# Mutating a minibinder against a Pseudomonadota metal-binding protein

Target, a metal-binding protein from Pseudomonadota: MSRNRLIKCLSGGLLAAYSLSALAAPTIDVHSDPNCGCCSDWVAHLEEAGFDVNHHRDGDVRAIKMANGVSPELASCHTALVDGYVIEGHVPASDIKRLLEERPDVVGLTVPGMPHGSPGMETGRVDDYAVLSWTRNDSPPAIFSEYTQ

Starting binder: MKKKEYEKLADEIMKGYVGAYGGGSSLKKVIEEKLDELDENKAEDFLLSISEYMSKGDKIDILEIGLDYIKKHPDKKYKKLYKKVKKKLKKLR

Structure prediction before any mutation:
């Protein structure tokens, strides 16, 4: 959001006009291998939630993970970038929205692997899984959200 | 192969696709390498059974990889399998 937003004025009225009408969803750049149907289904989930998504299927996903601090234990099938954050794997759109609202001092969020029942992984089975955040230091990843039966 | 064994194999393929320490291998490469090992009847079991444990998008990809593999390997007599895979893809799309 810039000071040039289409919202008329925060200072002149109720904050309700400021909070809703001028907010464009940030663009998410998603990187995957060419043959990743679950990645495409995840992209659809983000688009349904209001994100604008650029899906790149022709890059070196491994190099992108390495450049962005995605270690093997954090890894999933795709890596996305949004507003300086890394989003690794099948992270629910609601958690991405919370990340961008709260703006914690983390590298990003990950759902390691491809848990059944996570967004884009609707296989008919449902795993328990967590969304983890991580930092550049040696501290263990922290739980950002949990999805349990 | 039993259904439970195909479910485990599907999970192992997708886990290997992600890779433990540097991202995943291409799904196309993993599926094609498996198809190279199998005769026609086992290839049918593999493609049609394993895809049932995948998400819709991955199921479509695996079956499309199978069709492309058959077209590229005419020395393998997959004519019956080609028809079955095309029929299944039509239902998914």
């Amino acid at each position: 959001m810039s000071r040039n937003r289409l919202i008329k004025c925060l200072s002149g009225g109720l904050l309700a006009a400021y909070s809703l009408s001028a907010l464009a969803a940030p663009t998410i750049d998603v990187h995957s291998d060419p043959n990743c149907g679950c990645c495409s289904d995840w992209v659809a989930h983000l688009e349904e939630a209001g994100f604008d998504v650029n899906h790149h299927r022709d890059g070196d996903v491994r190099a992108i993970k390495m450049a962005n601090g995605v270690s093997p234990e954090l890894a999933s099938c795709h890596t996305a970038l949004v507003d300086g954050y890394v989003i690794e794997g099948h992270v629910p759109a609601s958690d991405i929205k919370r990340l961008l609202e709260e703006r914690p001092d983390v590298v990003g969020l990950t759902v390691p692997g491809m848990p059944h029942g996570s967004p884009g992984m609707e296989t008919g089975r449902v795993d328990d899984y967590a969304v983890l955040s991580w930092t550049r230091n040696d501290s263990p990843p922290a739980i950002f959200s949990e999805y349990t039966q | 192969m039993k259904k439970k064994e195909y479910e485990k194999l599907a999970d192992e393929i997708m886990k290997g696709y992600v890779g433990a320490y540097g991202g995943g291998s291409s799904l196309k490469k993993v599926i094609e390498e498996k198809l190279d090992e199998l005769d026609e009847n086992k290839a049918e079991d593999f493609l049609l059974s394993i895809s049932e444990y995948m998400s819709k998008g991955d199921k479509i990809d695996i079956l499309e990889i199978g069709l492309d593999y058959i077209k590229k390997h005419p020395d393998k007599k997959y004519k019956k399998l080609y028809k079955k895979v095309k029929k299944k893809l039509k239902k998914l799309r």

All structures and effects on binding described here were computed, not measured.

## Y17H and A20D

This variant ranked higher than the starting design and became the parent. In helix 1, Y17 had rested against target D33 and C36 and hydrogen-bonded to the N35 backbone, whereas the smaller histidine sat against target C36 and M114. Loop residue D20 only grazed target R62. The opposite charges may have helped, but neither mutation was tested alone.

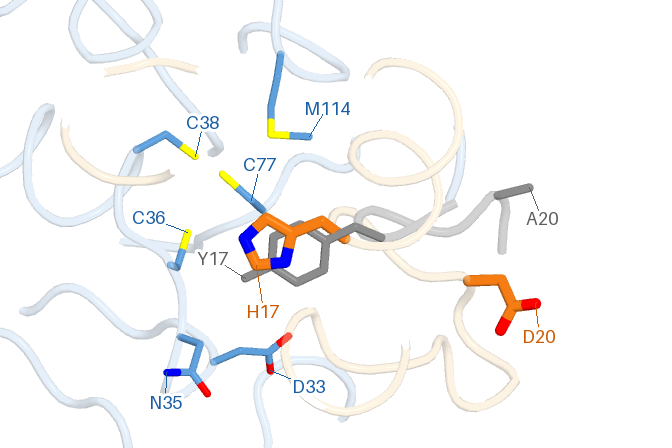
Y17H and A20D, with old side chains gray, new ones orange and target residues, including D33, C36 and M114, blue. Dashes in these pictures mark polar contacts in a single prediction; only those that persist from model to model count as bonds in the text.

## G24S, S25D, S49N and D61S

These mutations were predicted to be beneficial and were carried forward. Only position 61, in helix 4, consistently touched the target: aspartate had hydrogen-bonded to the backbone of target C36 and G37, while serine bonded to that of N35. A small, neutral side chain may suit this loop, although the other three mutations could have contributed indirectly.

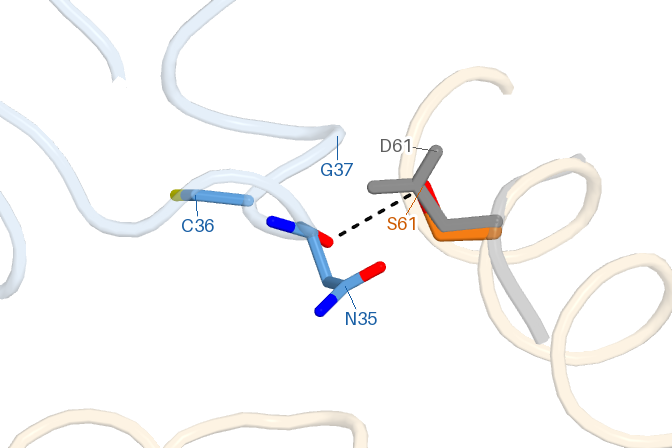
D61S beside target N35, C36 and G37.

## V18Y and M54K

The pair ranked far below the parent. Y18 kept valine's contacts with target S76, C77 and M114 and added G113, but neighboring binder H17 lost its packing, suggesting that the ring crowded helix 1. Loop position 54 stayed at the fringe, near target T123.

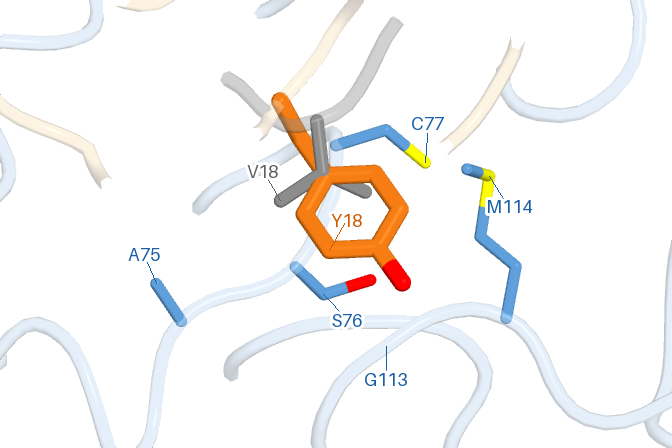
V18Y among target S76, C77, G113 and M114.

## S26K, L27N, E52Y and D58L

This set was expected to reduce affinity sharply. In helix 4, D58 had hydrogen-bonded to the backbone of target G37 and C38. Leucine still touched C38, but its side chain cannot form those bonds, a plausible cause of the drop. The other three positions lost only faint contacts.

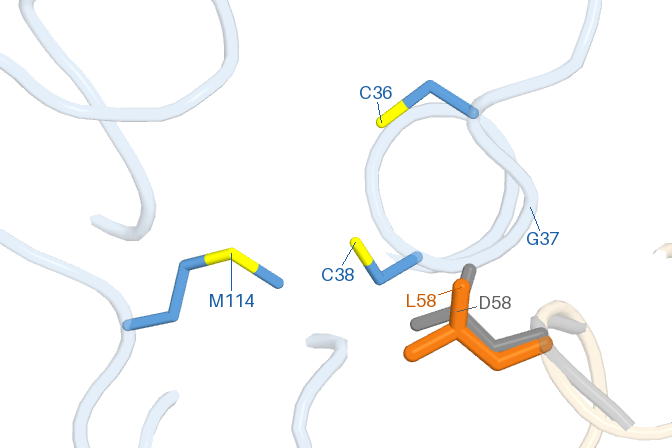
D58L next to target G37 and C38.

## M14H and H17Y

The prediction was roughly neutral, and the parent was retained. H14 added target M121 to methionine's contact with M114, while Y17 met the same target residues as histidine, C36 and M114. With such similar packing, helix 1 apparently tolerated the pair.

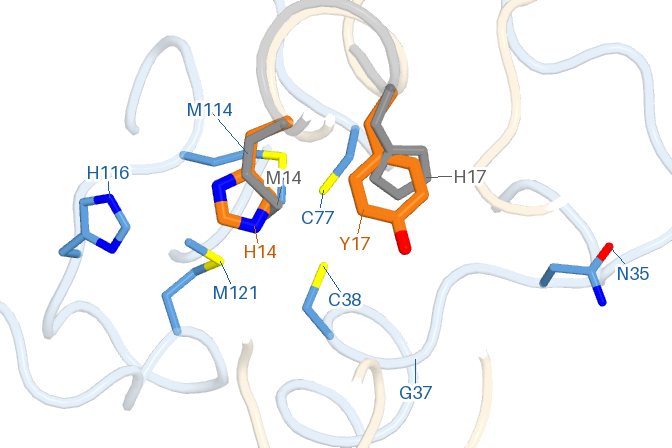
M14H and H17Y near target M114, H116 and M121.

## E7D, M14K, H17Y and G23K

Together, these were predicted to be strongly deleterious. D7 formed a salt bridge with target R125, Y17 spread onto target C38 and C77, and K23 made no lasting contact. K14 hydrogen-bonded to target H116, while binder D11 lost its own bond to that residue. That exchange, or placing a charge against target M114 and M121, may have outweighed the gains.

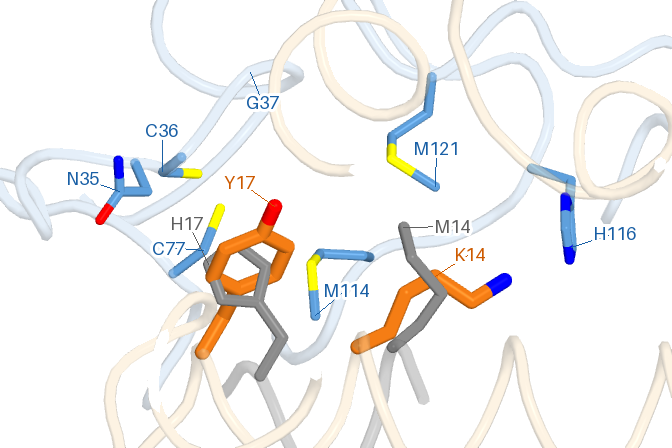
M14K and H17Y with target C36, M114, H116 and M121.

## M14F and H17F

The double phenylalanine variant ranked lower. F14 reached beyond target M114 to H116 and M121, and F17 kept histidine's partners, but binder V18 lost contact with target C77. The neutral M14H/H17Y variant had lost that too, so the contacts did not clearly explain the decline.

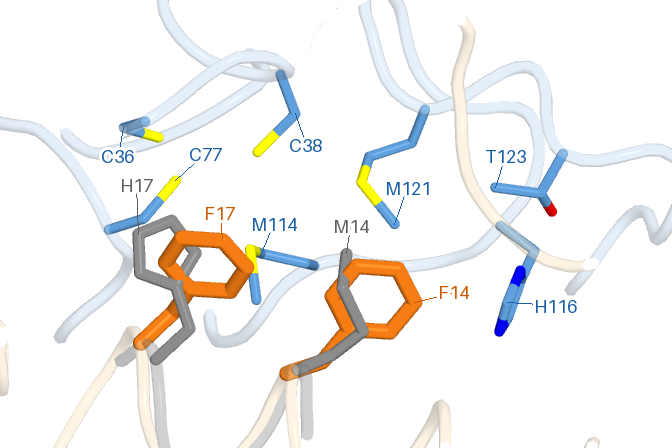
M14F and H17F near target C36, M114, H116 and M121.

## A10Q and Y53N

These two were expected to hurt substantially. Both positions made only glancing contacts before and after, around target H116, T123 and R125. However, binder D11 lost its hydrogen bond to target H116, so the original residues may have helped hold helices 1 and 3 in place.

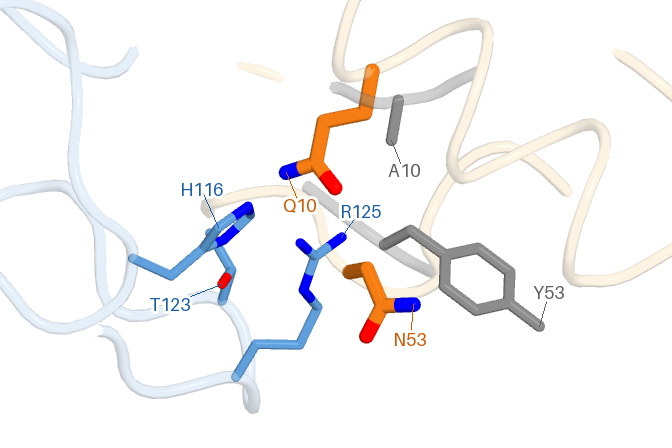
A10Q and Y53N beside target H116, T123 and R125.

## E7R, K28R, E52I and S55R

This combination ranked much lower than the parent. R55 gained salt bridges to target D41 and E122, but binder G57 lost its backbone hydrogen bond to D41, and R7 put a positive charge beside target R125. Positions 28 and 52 were left with little or no contact. Repulsion and disturbed neighbors may have cost more than the bridges returned.

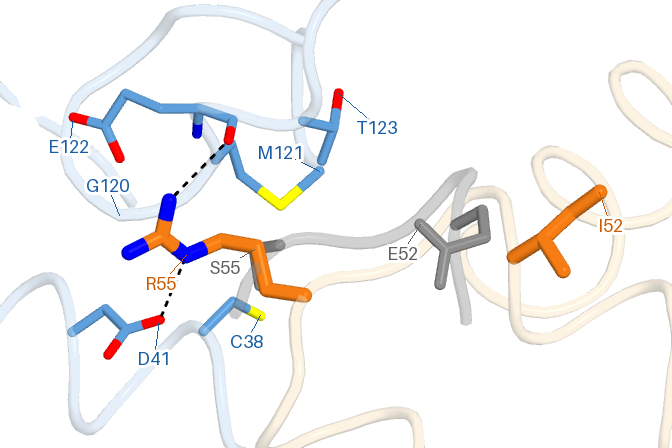
S55R and E52I with target D41, M121, E122 and T123.

## Y21F and S55Y

A large loss of affinity was predicted. The complex could not be modelled reliably, leaving the new contacts unknown. In the parent, loop residue Y21 lay against target K65, M66 and V70 through P72, hydrogen-bonding to the M66 and V70 backbone. Losing its hydroxyl could have been costly, as could replacing the small S55 with a bulky ring.

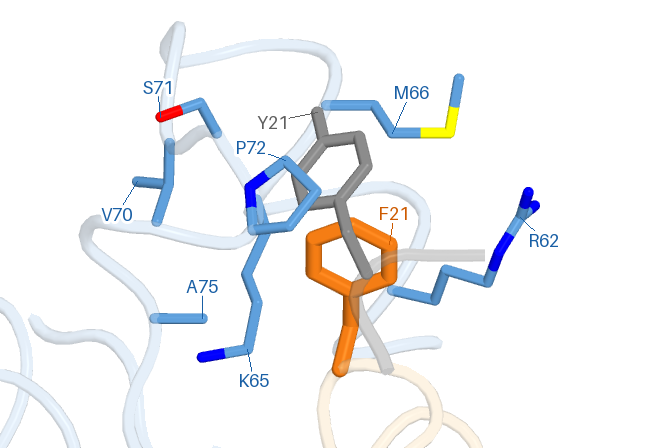
Y21F with target K65, M66, V70 and P72.

## V18Q and S26L

This pair was predicted to be deleterious. Glutamine traded valine's packing against target S76, C77 and M114 for contact with G113 and a hydrogen bond to the A75 backbone. Position 26 still only brushed target D33. The polar bond was probably a poor substitute for a compact hydrophobic fit.

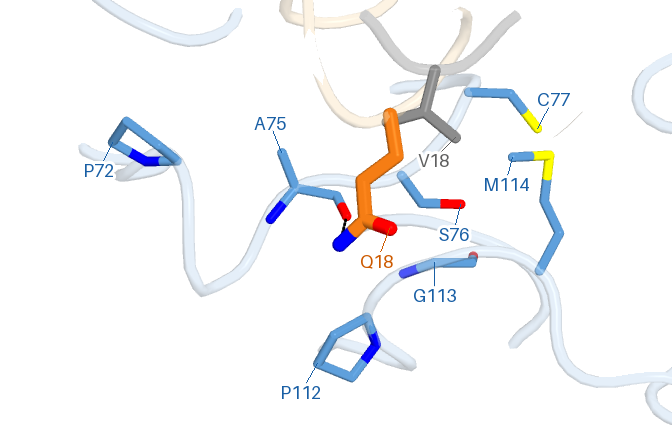
V18Q among target A75, S76, C77, G113 and M114.

## E7P and D45E

These mutations were expected to enhance affinity, and the variant became the parent. Proline largely gave up glutamate's contact with target R125, and position 45 in helix 3 remained off the interface. Elsewhere, the backbone of binder Y53 gained a hydrogen bond to target R125, binder L27 and I65 settled against target N35, and binder M14 left target M114. The benefit may have come from a shift in how the helices sat.

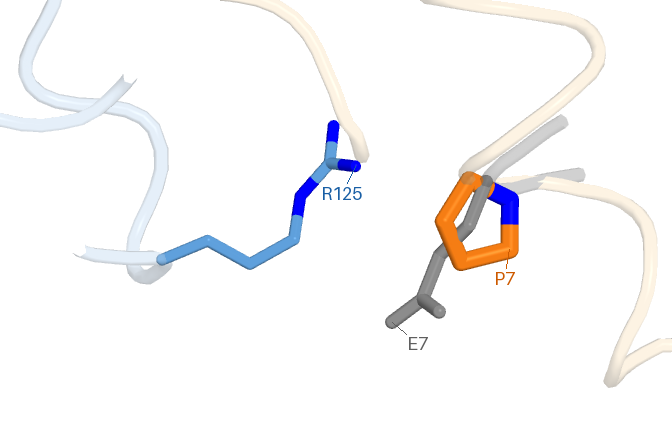
E7P beside target R125.

## P7E and S61N

The variant ranked far below its new parent. E7 again leaned on target R125, and binder Y53 lost its bond there. N61 kept serine's hydrogen bond to the target N35 backbone. This fit a useful role for P7, although asparagine's extra bulk could also have mattered.

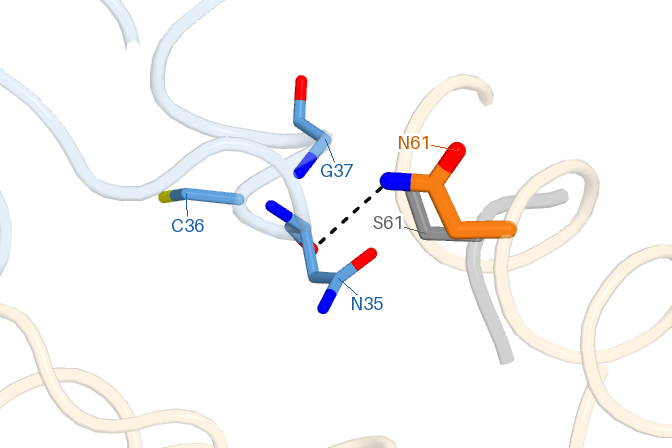
S61N near target N35, C36 and G37.

## Y53H and S55T

The predicted effect was strongly deleterious. T55 turned serine's faint contacts into a hydrogen bond with target D41 and packing against M121, but H53 lost the backbone bond to target R125. The tyrosine ring may have positioned that backbone.

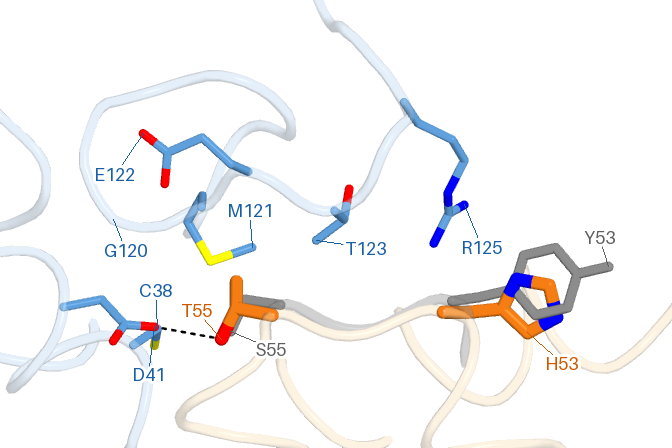
Y53H and S55T with target D41, M121 and R125.

## D20V and Y53D

Affinity was expected to fall steeply. Position 20 only skimmed target P72 with either side chain, but adjacent binder Y21 lost its packing against target R62, S71 and P72. D53 also lost the backbone bond to target R125. Either disruption could have been responsible.

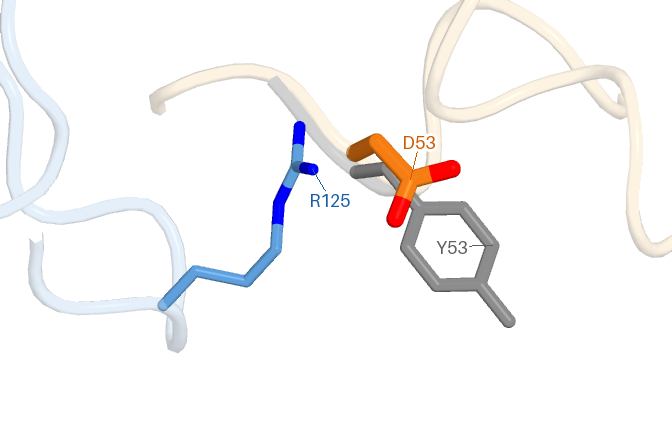
Y53D next to target R125.

## D11T and S26T

This variant ranked far lower. D11 had tied helix 1 to the target through a hydrogen bond with H116 and a salt bridge with R125, and uncharged threonine kept neither. Position 26 lost only a marginal contact with target D33, making D11T the likelier cause.

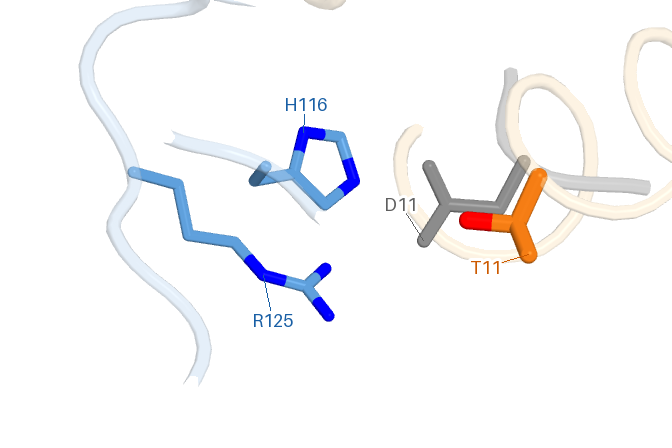
D11T beside target H116 and R125.

## V18F and S61M

These changes were expected to hurt badly. F18 added target A75 and G113 to valine's contacts, while M61 touched target N35 without serine's hydrogen bond. As with V18Y, a ring may have been too large here, though the lost bond offered another explanation.

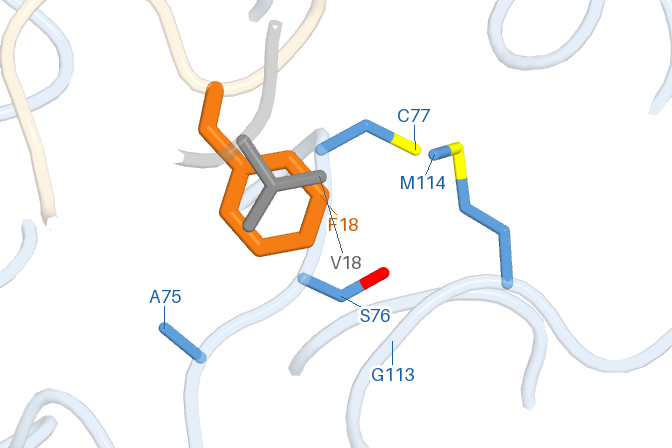
V18F among target A75, S76, C77, G113 and M114.

## The final design and what this target wants

The best design carried E7P, Y17H, A20D, G24S, S25D, D45E, S49N and D61S. It ranked far above the start, and its interface was predicted with confidence.

Final binder: MKKKEYPKLADEIMKGHVGDYGGSDSLKKVIEEKLDELDENKAEEFLLNISEYMSKGDKISILEIGLDYIKKHPDKKYKKLYKKVKKKLKKLR

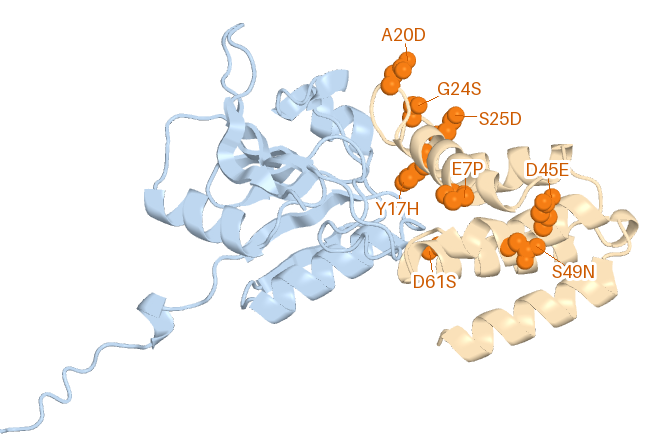
The final complex, with the target pale blue, the binder pale orange and side chains changed from the start as orange spheres.

The predictions favored four binder anchors present from the start: acidic D11 facing target H116 and R125; compact, hydrophobic V18 against target S76, C77 and M114; Y21, offering a ring and a hydroxyl around target M66 and V70; and D58, hydrogen-bonding to the backbone of target G37 and C38.

Around these, they favored histidine at 17, though tyrosine was tolerated alongside M14H, and a small polar serine at 61, joined at target N35 by binder L27 and I65. They also favored proline at 7, serine at 55 and tyrosine at 53, with the backbones of binder Y53 and G57 bonding to target R125 and D41, respectively.

They disfavored variants with aromatic or polar residues at 18, positive charge at 7 or 14, larger side chains at 55 or 61, or replacements for Y53 or any anchor, even when new contacts appeared. Because every variant combined mutations, these preferences for individual positions remain inferences.